# Nanobody design against the sporulation protein YqfC

The target was the sporulation protein YqfC from Halobacteroidaceae.

Target sequence: MSQDREFIEELKNKFAELFEMPKDTVLDAPRISMVGNMELTLENHRGIIEYTEDQVRIRINSGQVVISGAELIIADLTKQTVNIKGQIIDISFKF

Starting nanobody, numbered sequentially like the target: QVQLVESGGGLVQTGDSLRLSCAASGRTFVIIAMGWFRQAPGKERELVAAIDWLDGTTYYADFAKGRFTISRDNAKNMLYLRMSSLKPEDTAVYYCAAVVLGPGSSQNNLDSYWGQGTQVTVSS

Predicted complex (target, then binder):
Amino acid sequence: MSQDREFIEELKNKFAELFEMPKDTVLDAPRISMVGNMELTLENHRGIIEYTEDQVRIRINSGQVVISGAELIIADLTKQTVNIKGQIIDISFKF
Amino acid sequence: QVQLVESGGGLVQTGDSLRLSCAASGRTFVIIAMGWFRQAPGKERELVAAIDWLDGTTYYADFAKGRFTISRDNAKNMLYLRMSSLKPEDTAVYYCAAVVLGPGSSQNNLDSYWGQGTQVTVSS
Repeated sequence: MSQDREFIEELKNKFAELFEMPKDTVLDAPRISMVGNMELTLENHRGIIEYTEDQVRIRINSGQVVISGAELIIADLTKQTVNIKGQIIDISFKF
Repeated sequence: QVQLVESGGGLVQTGDSLRLSCAASGRTFVIIAMGWFRQAPGKERELVAAIDWLDGTTYYADFAKGRFTISRDNAKNMLYLRMSSLKPEDTAVYYCAAVVLGPGSSQNNLDSYWGQGTQVTVSS
């Protein structure tokens, strides 16, 4: 148990050094595109703050974007983009 | 909610090659990173190699450089470790590990998973 937890933290530490995502130097404004209310892509994100089936909270250069809905799934994630599928009900910004 | 299943271990001779595979399965998860760890009897588990799942950047422990190659197949959620020029010192249980983003997690509190391990034994 404790040795497994230590190795898990070591894995996260090794990856954190190699896999910084997103960098503080992401200066471009976020760009949101949607396919109806079922798919949303956000470019130039600064990371995923929280991910649940009814809410995905995304950091951006100016604050946060909160995607609310039902059956939300992060279908794809890169260093620059996040793709969310599901029933999107609300998009709010927190500056 | 993620399952990791290793395969490809076995008994080989010094100088041989082996390829380990790890299949990741489950629902509604995004792999952030994966890696291979090993543990010899009486020793601590140690990192062998790791790969950033988002961009493919790799990391190798010093003992693995030049002999081991980590690779992935994003479409199939498969992780591989090709081990060549094997030595008796490489004898260990090899574990696949993953760090994932799934429902109920965040980038500051990612979920992590381990496979059950596969034995690699290198005879002299």

All structures and binding effects described here came from a model, and none was measured.

## 1. A50L and L54Y

The CDR2 mutations A50L and L54Y underperformed the starting design in silico by a wide margin, leaving it the incumbent. Binder Ala50 had rested against target Phe15, and binder Leu54 against target Leu77. The variant could not be placed reliably, so crowding by either larger side chain remained conjecture.

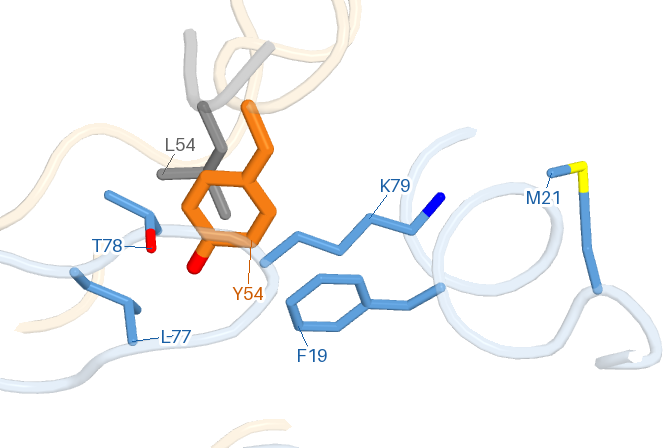
L54Y near target Leu77, Thr78 and Lys79, with the old side chain gray, the new one orange and target residues blue. In every panel, a dashed line is a polar contact in that particular model; the text follows the consensus of the predictions, so the two can differ.

## 2. A98G and L101N

A98G and L101N, both in CDR3, came out far behind in the prediction and were discarded. Binder Ala98 had only grazed target Leu11, whereas Leu101 had lain against target Ile48 and Tyr51. No dependable complex emerged. A polar amide probably suited that hydrophobic patch poorly, although glycine may also have loosened the loop.

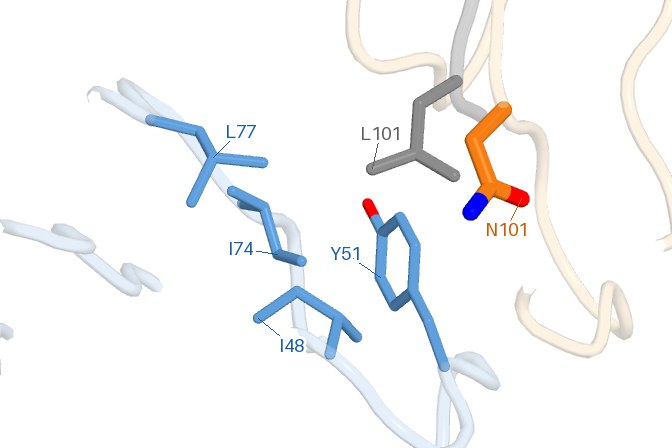
L101N beside target Ile48, Tyr51, Ile74 and Leu77.

## 3. I51R, D52N, V99Y and S112N

I51R and D52N in CDR2, with V99Y and S112N in CDR3, left predicted binding essentially unchanged and were not adopted. Binder Arg51 made no lasting contact, and Asn52 lacked the aspartate's salt bridge to target Lys79. Tyr99 exchanged target Leu11, Lys12 and Phe15 for Phe19, while Asn112 stayed against target Ile8. The contacts did not explain why these losses were tolerated.

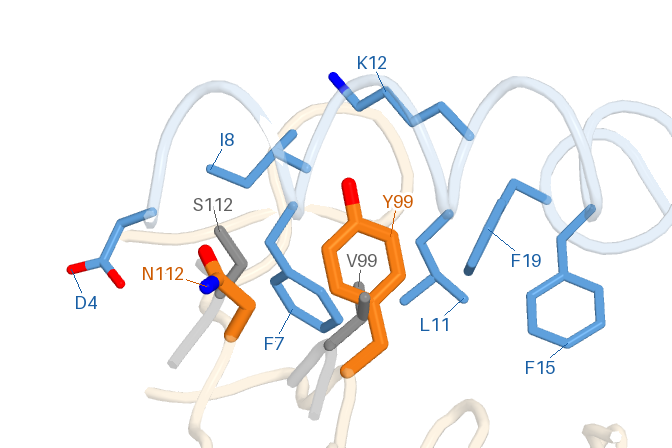
V99Y and S112N with target Ile8, Leu11, Lys12, Phe15 and Phe19.

## 4. P103Q and S112E

The CDR3 pair P103Q and S112E outperformed the incumbent in silico and replaced it. Binder Pro103 had touched only target Tyr51; glutamine also reached Thr52 and Glu53 and hydrogen-bonded to the backbone of Leu72. Binder Glu112 traded serine's contact with target Ile8 for salt bridges to Arg5 and Lys12, despite the like charge of nearby Glu9. Either set of polar interactions may have helped, and the pose also shifted.

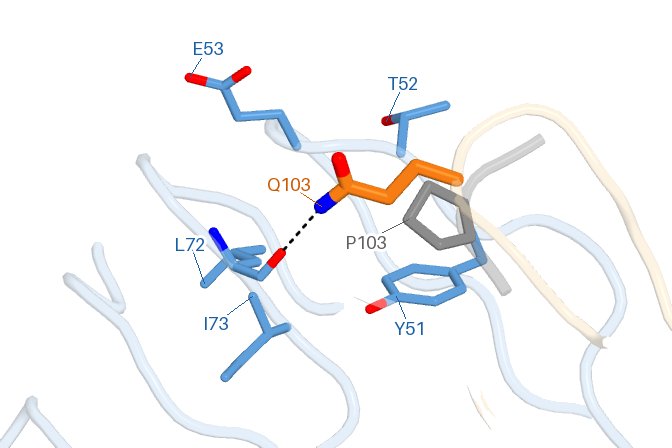
P103Q among target Tyr51, Thr52, Glu53, Leu72 and Ile73.

## 5. L101Y and E112D

L101Y and E112D in CDR3 were predicted to impair binding and were dropped. Binder Tyr101 still met target Ile48 and Tyr51, and Asp112 kept the salt bridges to target Arg5 and Lys12. However, binder Thr28 and Ser105 lost their backbone hydrogen bonds with target Tyr51. The bulkier ring may have disturbed that strand edge, but the shortened acid could not be excluded.

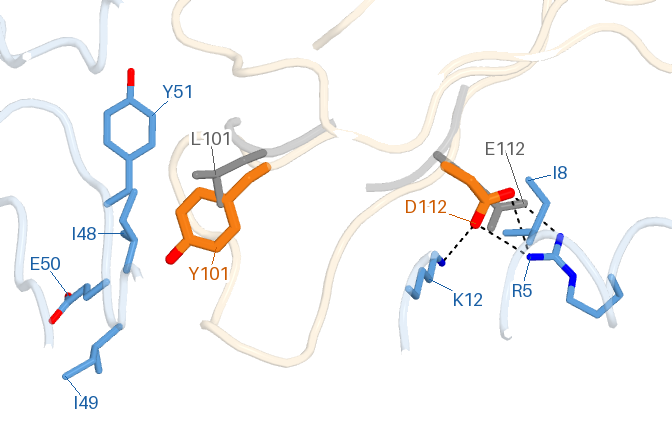
E112D and L101Y with target Arg5, Ile8, Lys12, Ile48 and Tyr51.

## 6. T28N, Y59L, V99A and N108D

T28N in CDR1, Y59L in CDR2, and V99A and N108D in CDR3 came out ahead in the prediction, and all were carried forward. In a shifted pose, binder Leu59 lay against target Lys14 and Phe15, where tyrosine had contacted Phe7 and Leu11 and hydrogen-bonded to Lys14. Binder Ala99 met target Phe7 and Ile8 instead of Ile8 and Lys12, and Asp108 gained a salt bridge to target Arg59. Binder Asn28 lost threonine's backbone bond to target Tyr51. Smaller side chains at 59 and 99 may have let the target's N-terminal helix settle differently, though no mutation was isolated.

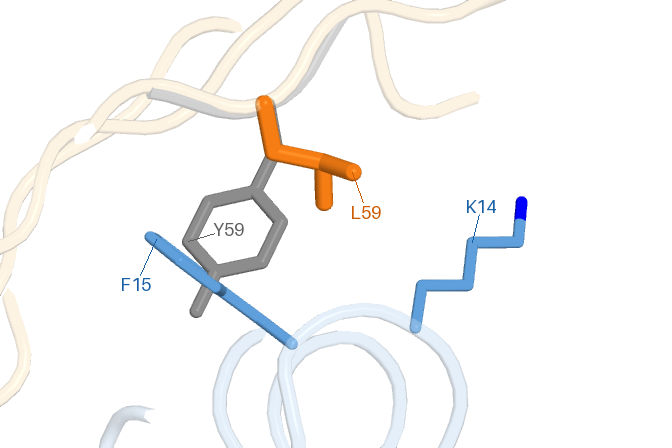
Y59L beside target Lys14 and Phe15, with the old binder superimposed on the new pose.

## 7. L110P and D111Y

L110P and D111Y in CDR3 were predicted to improve binding, and this variant became the incumbent. Binder Leu110 had only brushed target Ile8 and Phe19, whereas proline settled against both. Tyr111, like the aspartate before it, scarcely reached target Ile8. Proline's rigid, nonpolar ring offered a plausible explanation, although removing a charge at 111 might also have mattered. The gain came despite the loss of binder Asp108's salt bridge.

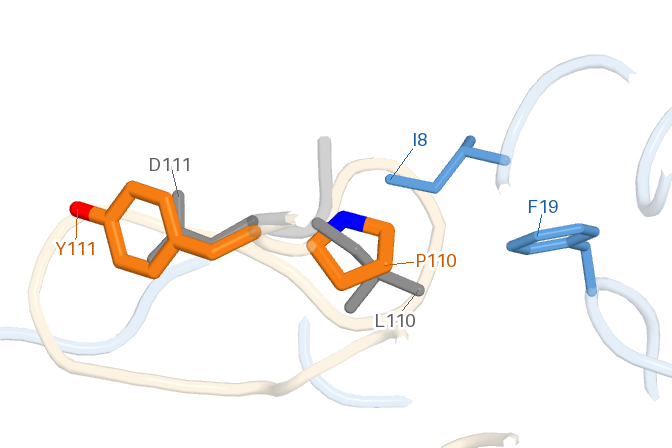
L110P and D111Y next to target Ile8 and Phe19.

## 8. S105I and P110S

With S105I and P110S in CDR3, the design fell far behind in the prediction and was set aside. Binder Ser105 had paired with the backbone of target Tyr51; isoleucine lost that bond and merely skimmed Glu50 and Thr52. Binder Ser110 retained none of proline's contact with target Ile8 and Phe19. Both the strand pairing and a hydrophobic anchor thus appeared to have suffered.

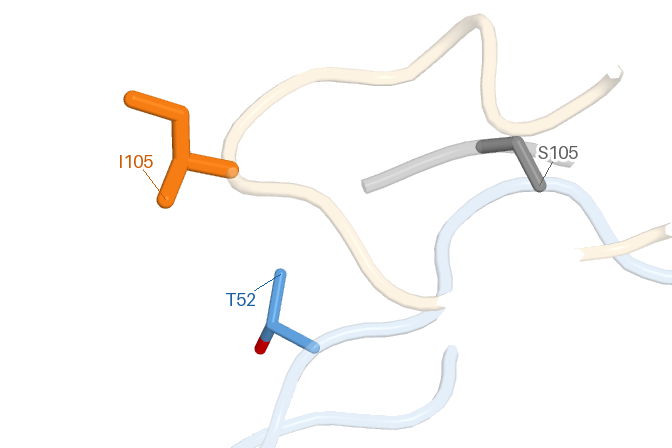
S105I near target Thr52, with the old binder overlaid on the new pose.

## 9. A33T, N109D, P110Y and E112K

A33T in CDR1, with N109D, P110Y and E112K in CDR3, heavily underperformed in silico and was rejected. Binder Thr33 met target Leu11 instead of Leu18, Asp109 lost asparagine's hydrogen bond to target Arg5, and Tyr110 hardly reached target Ile8. In the incumbent, binder Glu112 by now hydrogen-bonded to the backbone of target Glu6, Phe7 and Ile8. A carboxylate suits the exposed amides at the start of a helix, and lysine's inability to accept these bonds probably contributed.

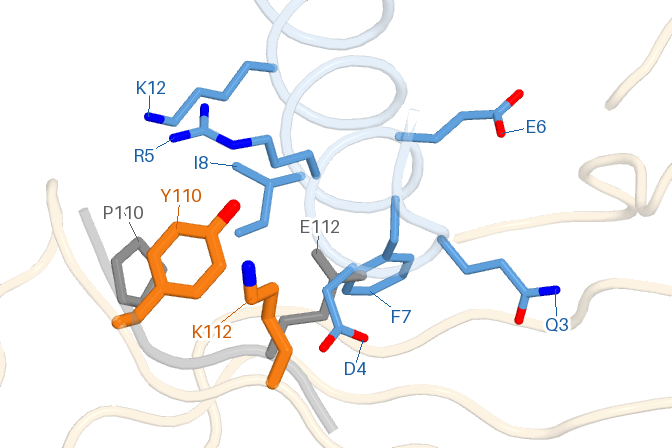
E112K and P110Y with target Asp4, Arg5, Glu6, Phe7 and Ile8.

## 10. G35M, Q103H, S106N and Y111W

G35M in CDR1 and the CDR3 mutations Q103H, S106N and Y111W came out behind in the prediction, so the incumbent stood. Binder His103 preserved glutamine's contacts, Asn106 added a bond to the backbone of target Ile49, and Trp111 made no consistent contact. Binder Met35 reached target Leu11, where glycine had only grazed Phe7. Meanwhile, framework Phe37 lost target Glu6 and Glu10, and framework Arg45 lost its salt bridge to Glu6, perhaps because methionine displaced the helix.

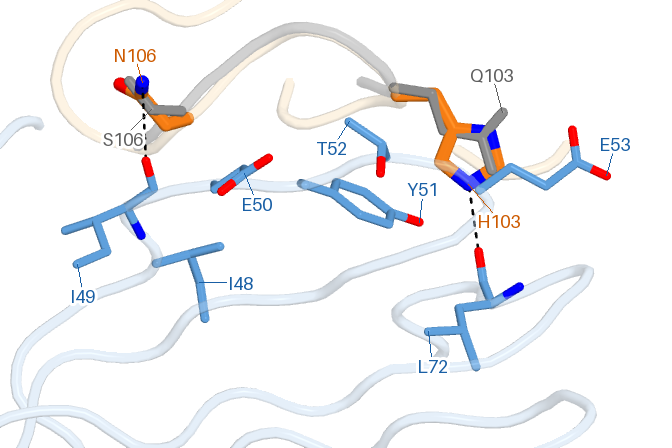
Q103H and S106N along target Ile49, Tyr51, Thr52, Glu53 and Leu72.

## 11. G35L and L59F

G35L in CDR1 and L59F in CDR2 underperformed the incumbent in silico and were not kept. Binder Leu35 engaged target Phe7 and Leu11, while Phe59 moved from leucine's partners, target Lys14 and Phe15, to Phe15 and Leu18. The pose shifted, and the same framework contacts vanished as in trial 10. This recurrence suggested that the helix needed the space left by binder Gly35.

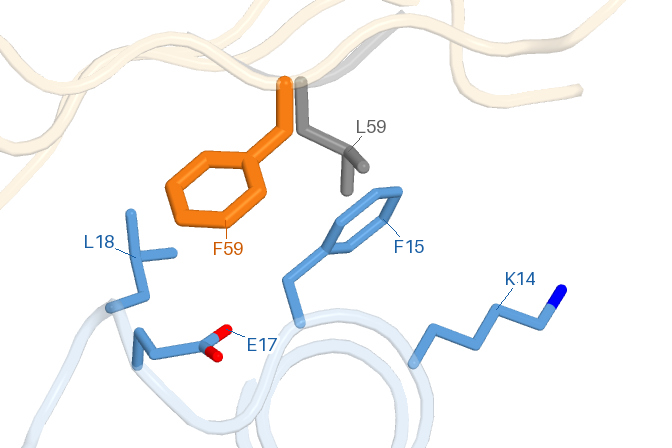
L59F beside target Lys14, Phe15, Glu17 and Leu18.

## 12. A97T and L101S

A97T and L101S at the start of CDR3 were predicted to impair binding severely and were discarded. Binder Thr97 lost alanine's contact with target Phe7, and Ser101 kept only a trace of contact with target Ile48. As the pose moved, binder Gln103 left target Tyr51, Thr52 and Glu53. As in trial 2, a polar residue at 101 seemed a poor substitute for leucine.

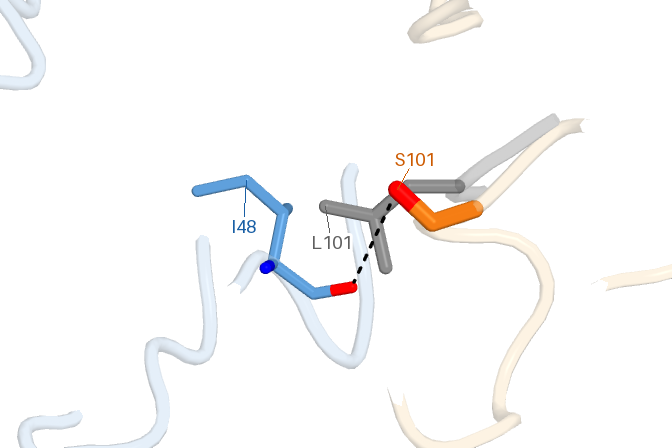
L101S near target Ile48, with the old binder superimposed on the new pose.

## 13. M34I, L59Q, G104P and S105R

Combining M34I in CDR1, L59Q in CDR2, and G104P and S105R in CDR3 put the design far behind in the prediction, and it was abandoned. No trustworthy pose was obtained. Binder Met34 had been marginal, but Leu59 had covered target Lys14 and Phe15, and Gly104 and Ser105 had both paired with the backbone of target Tyr51. Proline lacks an amide hydrogen and restricts the backbone, making G104P one plausible cause.

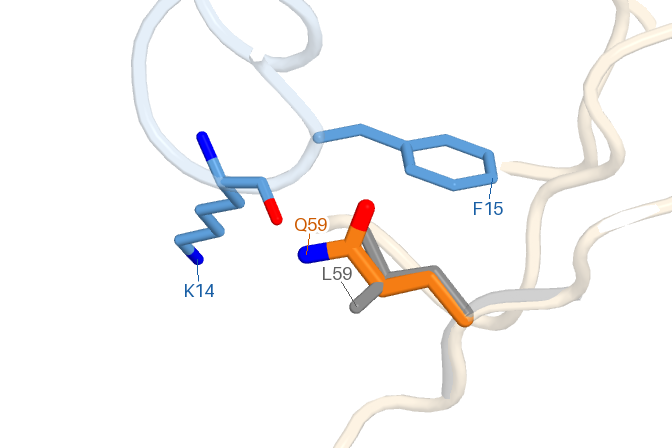
L59Q near target Lys14 and Phe15, with the variant overlaid on the earlier design's pose.

## 14. Q103P and E112S

The CDR3 reversions Q103P and E112S greatly underperformed in silico and were not retained. Binder Pro103 kept only target Tyr51, losing Thr52, Glu53 and the bond to Leu72. Binder Ser112 bonded to the backbone of target Asp4 in place of Glu6, Phe7 and Ile8. The pair introduced in trial 4 therefore still appeared important in the later pose.

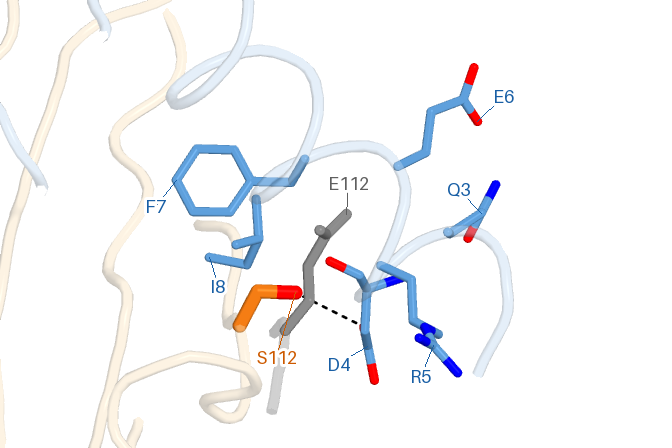
E112S beside target Asp4, Arg5, Glu6, Phe7 and Ile8.

## 15. L101V and G104L

A large loss of binding was predicted for L101V and G104L in CDR3, which were dropped. Binder Val101 still touched target Tyr51 but no longer reached Ile48. Leu104 maintained the backbone pairing with target Tyr51, yet neighboring Gln103 lost its bond to target Leu72. Valine may have been too short, or the loop may have needed glycine's conformational freedom.

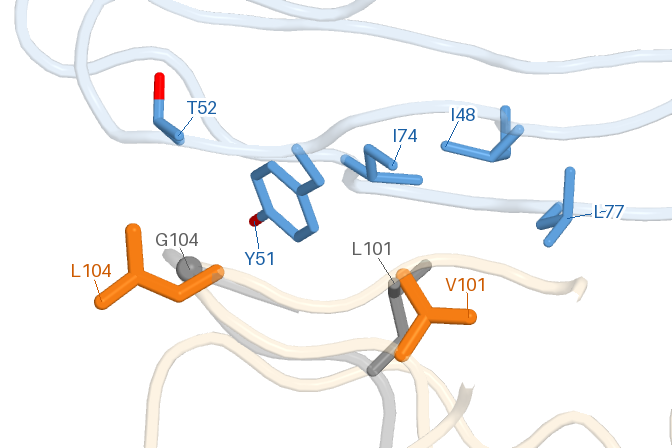
L101V and G104L with target Ile48, Tyr51, Thr52, Ile74 and Leu77.

## 16. D52T and Y111V

D52T in CDR2 and Y111V in CDR3 came out far behind in the prediction, leaving the incumbent in place. Binder Thr52 kept target Phe15 and Leu18 but lost the salt bridge to Lys79, which paired with binder Asp55 instead. Val111 remained as peripheral as tyrosine. The lost charge was the visible suspect, but trial 3 had tolerated its removal in an earlier pose, so the contacts gave no firm explanation.

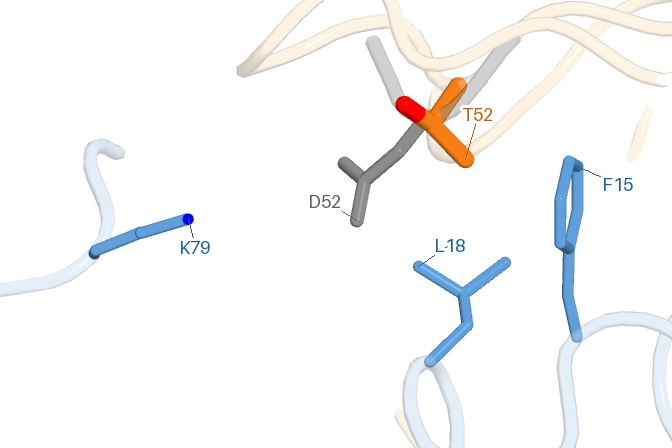
D52T among target Phe15, Leu18 and Lys79.

## 17. N28Y and Q107F

N28Y in CDR1 and Q107F in CDR3 were predicted to impair binding and were rejected. Binder Tyr28 contacted target Ile73, as asparagine had. Phe107 kept its backbone pairing with target Ile48 and added Phe19, Met21 and Leu77, but gave up glutamine's side-chain bond to the Ile48 backbone. Binder Ser105 also lost its pairing with target Tyr51. The extra hydrophobic contact apparently did not repay the lost hydrogen bonds.

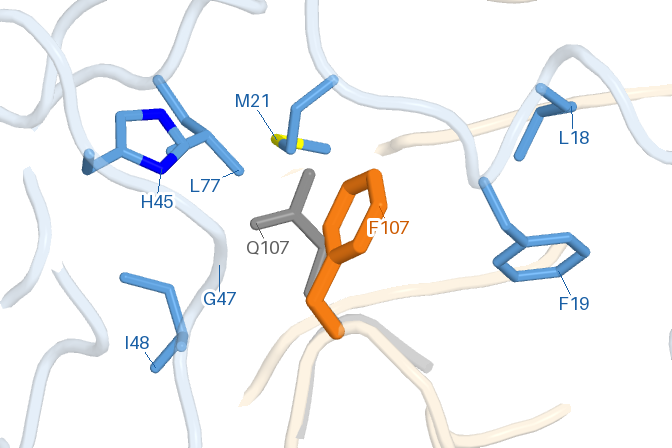
Q107F among target Phe19, Met21, Ile48 and Leu77.

## 18. D52N and Q103P

D52N in CDR2 with Q103P in CDR3 underperformed markedly in silico and was set aside. Binder Asn52 stayed against target Phe15 and Leu18 without the salt bridge to Lys79, and Pro103 again touched only target Tyr51. Each change echoed an earlier large loss, in trials 16 and 14 respectively, but their contributions could not be separated.

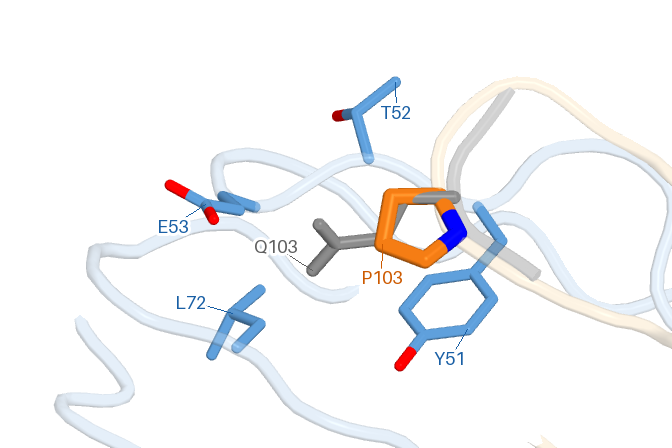
Q103P beside target Tyr51, Thr52, Glu53 and Leu72.

## 19. A99M and Q103L

The CDR3 mutations A99M and Q103L came out behind in the prediction and were not adopted. Binder Leu103 retained target Tyr51, Thr52 and Glu53 but could not hydrogen-bond to Leu72. Binder Met99 met target Phe15 and Phe19 rather than Phe7, and in the shifted pose framework Phe37 lost target Glu6, Phe7 and Glu10. Bulk at 99, tolerated in trial 3, may have been less compatible with the later helix placement.

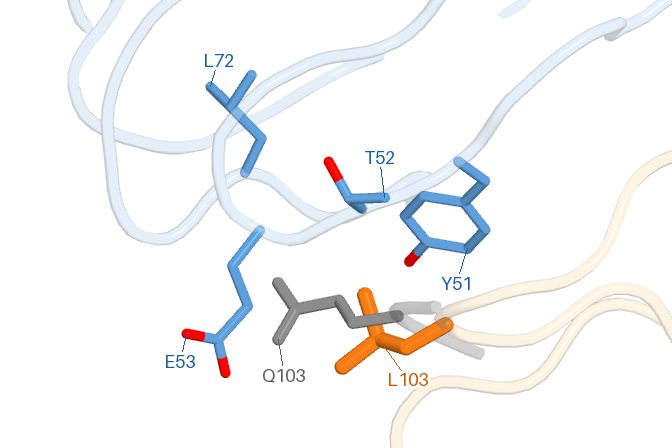
Q103L beside target Tyr51, Thr52, Glu53 and Leu72.

## What the predictions favored

The best design, from trial 7, far outperformed the starting nanobody in silico and had a confidently modelled interface. It carried T28N, Y59L, V99A, P103Q, N108D, L110P, D111Y and S112E.

Final sequence: QVQLVESGGGLVQTGDSLRLSCAASGRNFVIIAMGWFRQAPGKERELVAAIDWLDGTTLYADFAKGRFTISRDNAKNMLYLRMSSLKPEDTAVYYCAAAVLGQGSSQDNPYEYWGQGTQVTVSS

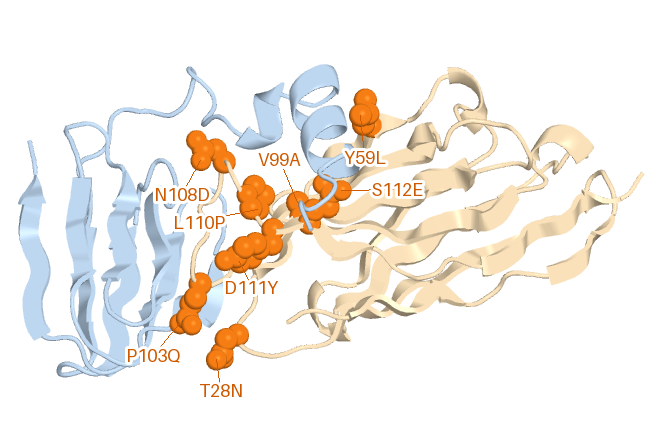
The whole final complex, with the target pale blue, the binder pale orange and side chains that differ from the start as orange spheres.

Because every trial combined mutations, preferences at single positions remained inferences. Along the target strand around Tyr51, the predictions favored backbone pairing through binder Gly104 and Ser105, leucine at 101 against target Ile48 and Tyr51, and glutamines at 103 and 107 bonding to the backbones of target Leu72 and Ile48.

At the target's N-terminal helix, they favored glutamate at binder position 112 to cap the first turn, proline at 110 against target Ile8 and Phe19, and leucine at 59 against target Lys14 and Phe15. Small residues at binder positions 35, 97 and 99 appeared to leave room for the helix to meet framework Phe37 and Arg45. In the final pose, they also favored aspartate at binder position 52 opposite target Lys79.

The changes to avoid, on these predictions, were polar or differently sized residues at binder position 101, larger ones at 104 and 105, a return to proline at 103, a positive charge at 112, and added bulk beneath the helix.